Shaping a nanobody against the PAZ domain of rice Argonaute 16

The nanobody covers a patch of strands, adjoining loops and part of a helix on the PAZ domain of rice Argonaute 16. Valine and isoleucine provide nonpolar surface here, among threonines, an arginine and several glutamates. All structures and outcomes below are computed rather than measured, so the predicted effects on binding may be mistaken.

Target sequence: PVFDFLLTNQNVRDIRDIDWPRAKKMLKNLRVKAIHNNMEFKIIGLSDEPCSRQTFPMKVRNGSSEGETVEITVQEYFKSKQVDLTMPYLPCLDVGKPKRPNYVPIELCHMVS

Starting nanobody: EVQLVESGGGLVQPGGSLRLSCAASGFKFSLYFMSWVRQAPGKGLEWVATISPITGLADYVDSVKGRFTISRDNAKKSLYLQMNSLRAEDTAVYYCAKRKGGSRPLDFDYRGQGTLVTVSS

Predicted complex (target, then binder):
């Protein structure tokens, strides 16, 4: 799990003691597997806000024009997929591309060796 | 043209209640997070509450949790703030704010003219 990696790397016992700027640098370019869909990703960064507040534009199926989107938090999105986050106060991993972020909760990710 | 028009402010005693309303037009209200922000005399702008366009899930600054309730009616393009157990420190001009699409949470690009809430004995 990514959490165990971070705790060990920073020699702390409590996730609240994680230095997130340091964690961002350490995690960048490492690979993870998201347990909810078994997909592998390369980490490009962390979200600016916790999963409970970080939003992204989600395409709507009933939009009045092509490409219409609605704002949704990462937490809301995963709840709609029957995944209740236990640590929504933590940042998300950004596993997308520059200017096209793809946020995955850290609690759903395991390091890939 | 985006327009946000707040109403419902006034003078109220400590422990009292007020309900603020915001009428929105000029954008697809149902697609955006909406917020209440406030500015006390001589102070900077403070975020108060935010509500999701999809789920109606709300988030609040700690000082108002349990006392304020944000709500929205997408069909009427309206945003509301129910304020209970008001305190003197809640005195401020309250603004309805539209969040920027695709930007950081709690950032906004438009706000109304505000409605004054005064909590005084």
């Amino acid at each position: 799990p990514v959490f165990d990696f971070l705790l060990t790397n920073q020699n702390v016992r409590d996730i609240r003691d994680i230095d997130w700027p340091r964690a961002k640098k350490m995690l960048k370019n490492l690979r993870v597997k998201a347990i909810h869909n078994n997909m592998e990703f390369k980490i490009i960064g962390l979200s600016d806000e916790p999963c409970s507040r970080q939003t992204f534009p989600m395409k709507v199926r009933n939009g009045s024009s092509e490409g219409e989107t609605v704002e949704i938090t990462v937490q809301e999105y995963f709840k709609s997929k029957q995944v209740d986050l236990t640590m929504p106060y933590l940042p998300c991993l950004d596993v997308g591309k520059p200017k096209r972020p793809n946020y995955v909760p850290i609690e759903l990710c395991h390091m890939v060796s | 043209e985006v327009q946000l028009v707040e109403s419902g402010g006034g003078l109220v005693q400590p422990g009292g209640s007020l309900r603020l309303s915001c009428a929105a037009s000029g954008f697809k209200f149902s697609l955006y997070f909406m917020s209440w922000v406030r500015q006390a005399p001589g102070k900077g702008l403070e975020w108060v509450a935010t509500i999701s366009p999809i789920t109606g899930l709300a988030d609040y600054v700690d000082s108002v949790k349990g006392r304020f309730t944000i709500s929205r009616d997408n069909a009427k393009k309206s945003l509301y703030l129910q304020m209970n157990s008001l305190r003197a420190e809640d005195t401020a001009v309250y603004y309805c704010a539209k969040r920027k699409g695709g930007s950081r949470p709690l950032d906004f690009d438009y706000r109304g003219q505000g409605t004054l809430v005064t909590v005084s004995s």

Residues are numbered sequentially along each chain, not by an antibody scheme. At the start, binder Phe33 in CDR1 rests against target Thr55, Glu71, Ile72 and Thr73. In CDR2, Ser52 and Thr55 hydrogen-bond to target Glu76, and Asp59 pairs with target Arg53. Each trial modifies the incumbent, the best design so far.

Q: What follows from Leu31→Arg in CDR1 with Gly101→Pro in CDR3?

A: Predicted affinity rises, and both substitutions are carried forward. Arg31 keeps leucine's backbone hydrogen bond with target Glu71, adding a salt bridge to target Glu68 and a hydrogen bond to the backbone of target Thr69. Pro101 packs against target Glu71, which glycine only grazes. Either change could account for the gain.

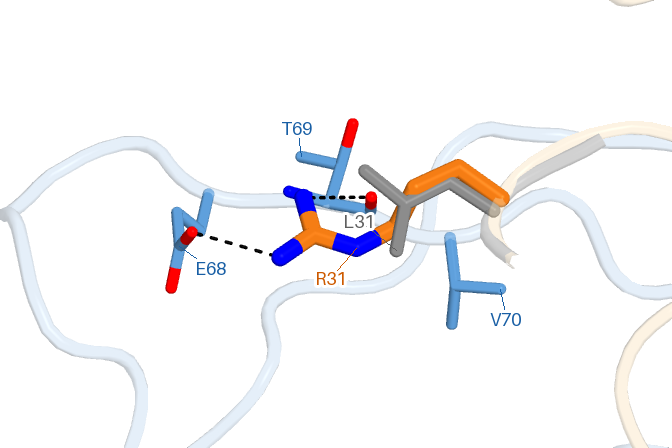
Leu31→Arg beside target Glu68, Thr69 and Val70, with the old side chain gray, the new one orange and target residues blue. Only one of the repeated predictions is pictured each time, with dashes for its possible hydrogen bonds; the text follows the consensus of the predictions, so the two can differ.

Q: How does Arg31→Lys fare alongside Arg99→Asp in CDR3?

A: The pair is predicted to be very damaging and is dropped. In the incumbent, Arg99 hydrogen-bonds to the backbone of target Arg53. The variant has no reliable pose, but aspartate cannot donate that bond and may be repelled by the acidic surface.

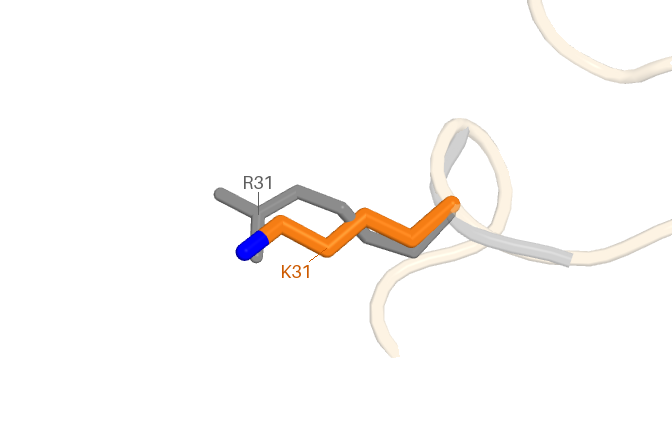
Arg31→Lys, with the old binder overlaid on the new pose and no target residue near enough to draw.

Q: What about Arg31→Leu with Arg104→Gly in CDR3?

A: Predicted affinity is about unchanged, and the incumbent stays. Leucine gives up the salt bridge to target Glu68, and glycine loses most of Arg104's contact with target Glu49. New contacts, from binder Lys28 to target Ser64 and binder Trp47 to target Arg53, may compensate. Neither arginine appears essential.

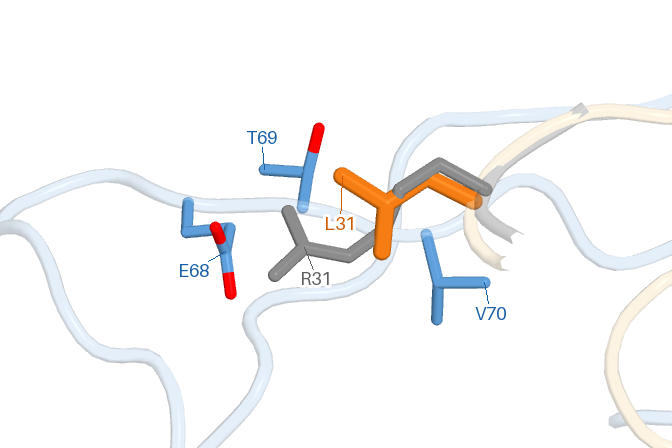
Arg31→Leu beside target Glu68, Thr69 and Val70.

Q: What does Ser30→Trp do in CDR1?

A: It is predicted to be tolerated, with no clear gain, and is not kept. Serine only brushes target Val70, and the much larger tryptophan merely skims target Glu68 and Val70. Although other contacts shift, this position seems peripheral.

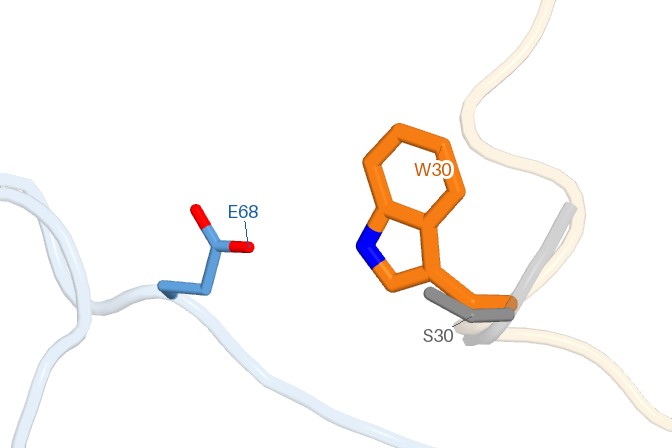
Ser30→Trp near target Glu68.

Q: What is the effect of Arg31→Met with Phe33→Tyr?

A: The variant is a far poorer predicted binder and is set aside. Methionine cannot form the salt bridge to target Glu68, but neither can the tolerated leucine. Suspicion therefore falls on tyrosine, whose hydroxyl may not fit where phenylalanine meets the target strands, though no dependable pose confirms this.

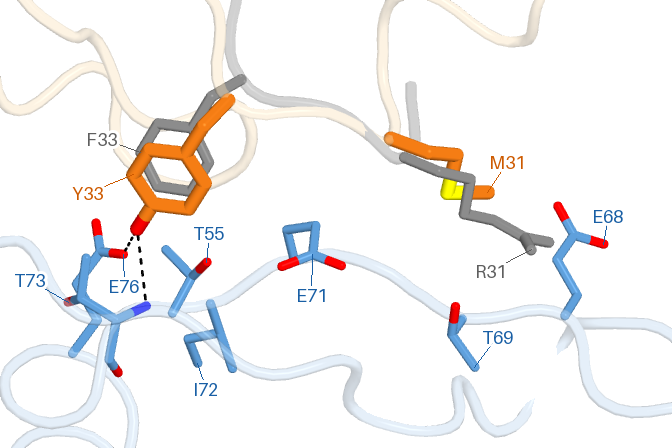
Phe33→Tyr and Arg31→Met with target Thr55, Glu68, Glu71, Ile72 and their neighbors.

Q: Suppose binder Thr55→Lys in CDR2 accompanies Arg104→Lys?

A: Predicted affinity falls, so the incumbent stands. Threonine hydrogen-bonds to target Glu76 and arginine lies against target Glu49, whereas the lysines cannot be placed with confidence. Lysine might seem a natural partner for Glu76, but a short hydroxyl side chain may fit better. The two effects are not separated.

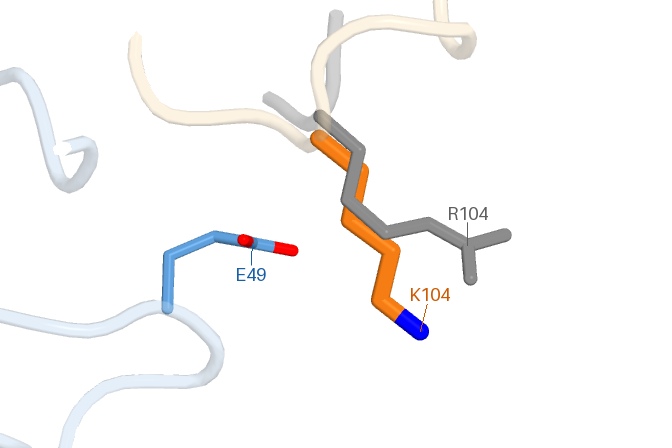
Arg104→Lys near target Glu49.

Q: What happens with Phe33→Asn alone?

A: It is predicted to diminish binding sharply and is rejected. The variant finds no convincing pose. Small, polar asparagine presumably cannot replace the broad ring that lies across target Thr55, Glu71, Ile72 and Thr73, and here the loss traces to a single position.

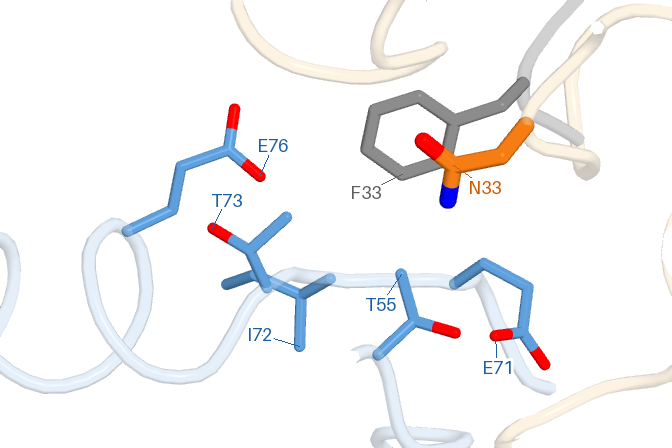
Phe33→Asn among target Thr55, Glu71, Ile72, Thr73 and Glu76.

Q: And if Arg31→Leu joins Phe33→Asn?

A: This design is also predicted to bind far worse than the incumbent and is discarded. Its placement is uncertain, but losing the aromatic ring is enough to explain the result, and leucine at position 31 offers no rescue.

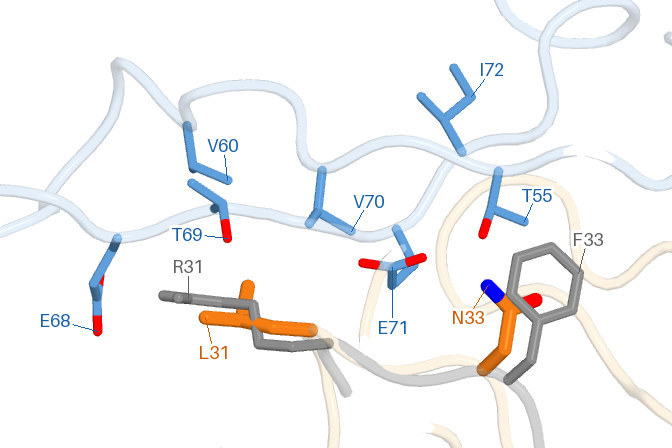
Arg31→Leu and Phe33→Asn with target Thr55, Val60 and Glu68 through Ile72.

Q: What comes of Ile54→Leu in CDR2, plus Leu106→Gly and Asp107→Tyr in CDR3?

A: The result is a better predicted binder and becomes the incumbent. Isoleucine packs against target Val70 and Ile72, while leucine only lightly meets target Met58 and Ile72. Binder positions 106 and 107 make no lasting target contact before or after. However, binder Gly102 gains a backbone hydrogen bond to target Gln54, and binder Pro105 settles against target Arg53. CDR3 may sit more favorably, but no single substitution can take the credit.

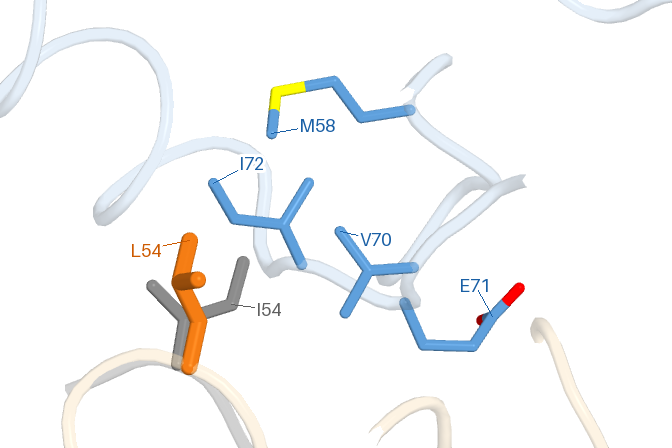
Ile54→Leu beside target Met58, Val70, Glu71 and Ile72.

Q: How do Arg31→Leu, Phe33→His and, in CDR3, Lys100→Arg perform together?

A: Predicted affinity falls steeply, and none is retained. No trustworthy pose emerges. Since Lys100 has no stable target contact and leucine is tolerated at position 31 in an earlier trial, histidine is the likeliest cause. Its ring is aromatic, but smaller and more polar than phenylalanine's.

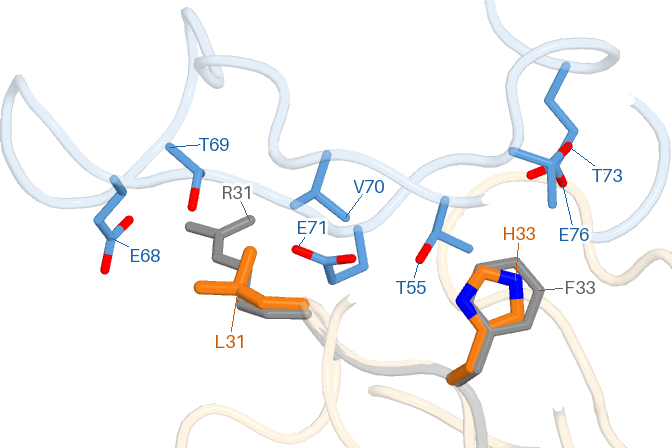
Arg31→Leu and Phe33→His with target Thr55, Glu68, Val70, Glu71 and nearby residues.

Q: What if binder Thr55→Val is combined with Pro101→Lys and Arg104→Tyr?

A: The combination is predicted to be severely damaging, leaving the incumbent in place. Valine resembles threonine in shape but lacks the hydroxyl that bonds to target Glu76. The other substitutions remove the proline resting on target Glu71 and the arginine now salt-bridged to target Glu49. With the new contacts unresolved, any of these could matter.

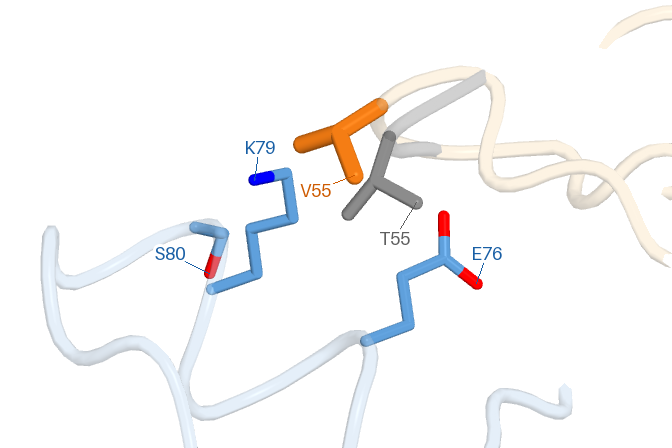
Binder Thr55→Val near target Glu76, Lys79 and Ser80, with the old binder overlaid on the new pose.

Q: How does the design respond to Ser52→Tyr in CDR2?

A: It is predicted to bind much worse, so serine stays. Serine hydrogen-bonds to target Glu76. Tyrosine carries its hydroxyl much farther out on a bulky ring, which probably cannot fit the same space, although the modelled pose is too uncertain to show this.

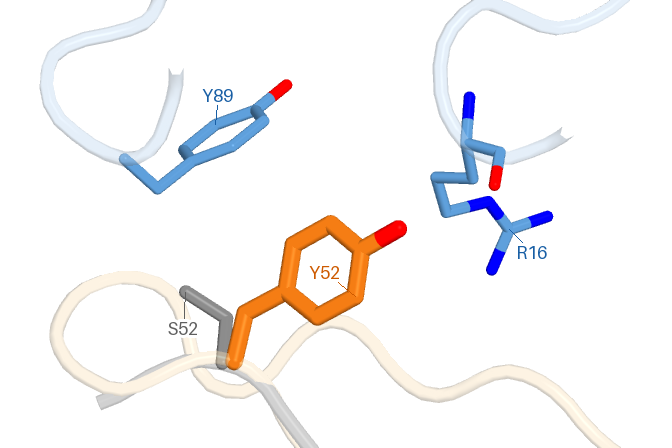
Ser52→Tyr with target Arg16 and Tyr89, the old binder superimposed on the new pose.

Q: Where does Ser30→Asp lead?

A: It is predicted to boost binding slightly and is carried forward. Aspartate, like serine, makes only glancing contact with target Val70, so the contacts do not explain the gain.

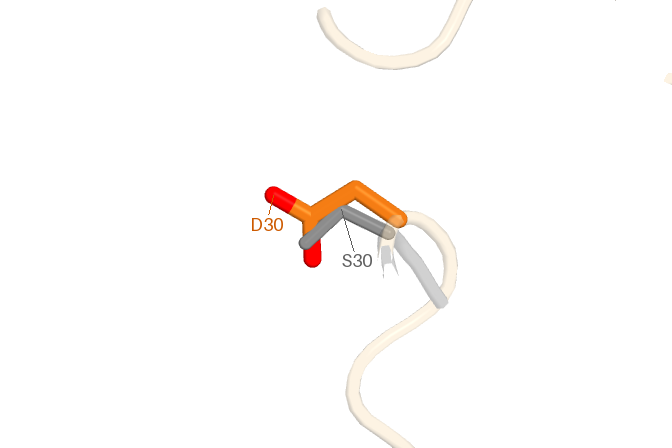
Ser30→Asp, with no target residue close enough to draw.

Q: What results from Phe33→Arg with Asp59→Gln in CDR2?

A: This is a much poorer predicted binder, and the incumbent holds. Arginine puts a flexible, charged chain in place of the packed ring, while neutral glutamine cannot keep the salt bridge to target Arg53. Both may contribute, but there is no credible pose to inspect.

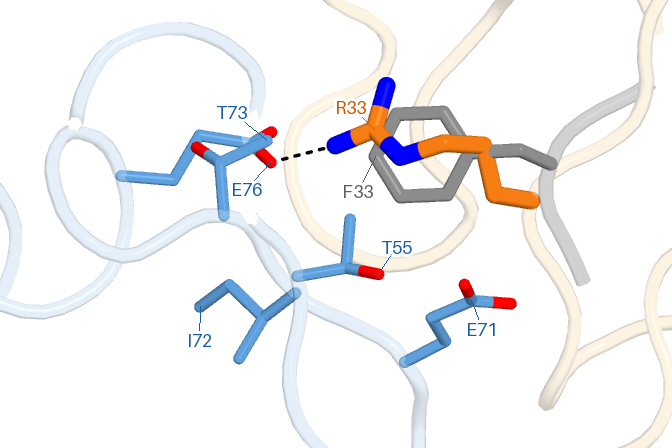
Phe33→Arg among target Thr55, Glu71, Ile72, Thr73 and Glu76.

The best design overall carries Ser30→Asp, Leu31→Arg, Ile54→Leu, Gly101→Pro, Leu106→Gly and Asp107→Tyr. It is predicted to bind far better than the start, with moderate confidence in its modelled interface.

Final nanobody: EVQLVESGGGLVQPGGSLRLSCAASGFKFDRYFMSWVRQAPGKGLEWVATISPLTGLADYVDSVKGRFTISRDNAKKSLYLQMNSLRAEDTAVYYCAKRKPGSRPGYFDYRGQGTLVTVSS

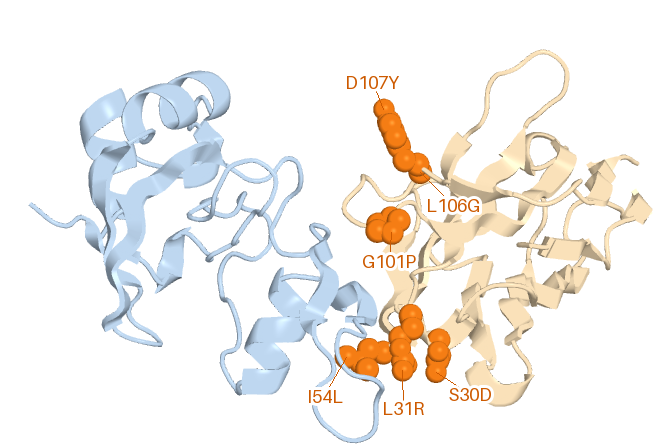
The final complex, with the target pale blue, the binder pale orange and side chains that differ from the start as orange spheres.

For this target, the predictions favor phenylalanine at binder position 33, lying across the strands, and small hydroxyl side chains at binder positions 52 and 55, facing target Glu76. Single substitutions support Phe33 and Ser52, while the case for binder Thr55 rests on combined changes.

Around that core, the favored design matches charges: binder Lys28 and Arg31 meet target Glu68, binder Arg104 meets target Glu49, and binder Asp59 meets target Arg53, though the arginines at 31 and 104 appear replaceable. In CDR3, Arg99 bonds to the target backbone, Pro101 rests on target Glu71, and Gly102 supplies backbone hydrogen bonds. Binder position 30 accepts varied side chains. The predictions argue against polar or charged replacements for Phe33, bulk at position 52 and, less certainly, an acid at position 99 or loss of the hydroxyl at binder position 55.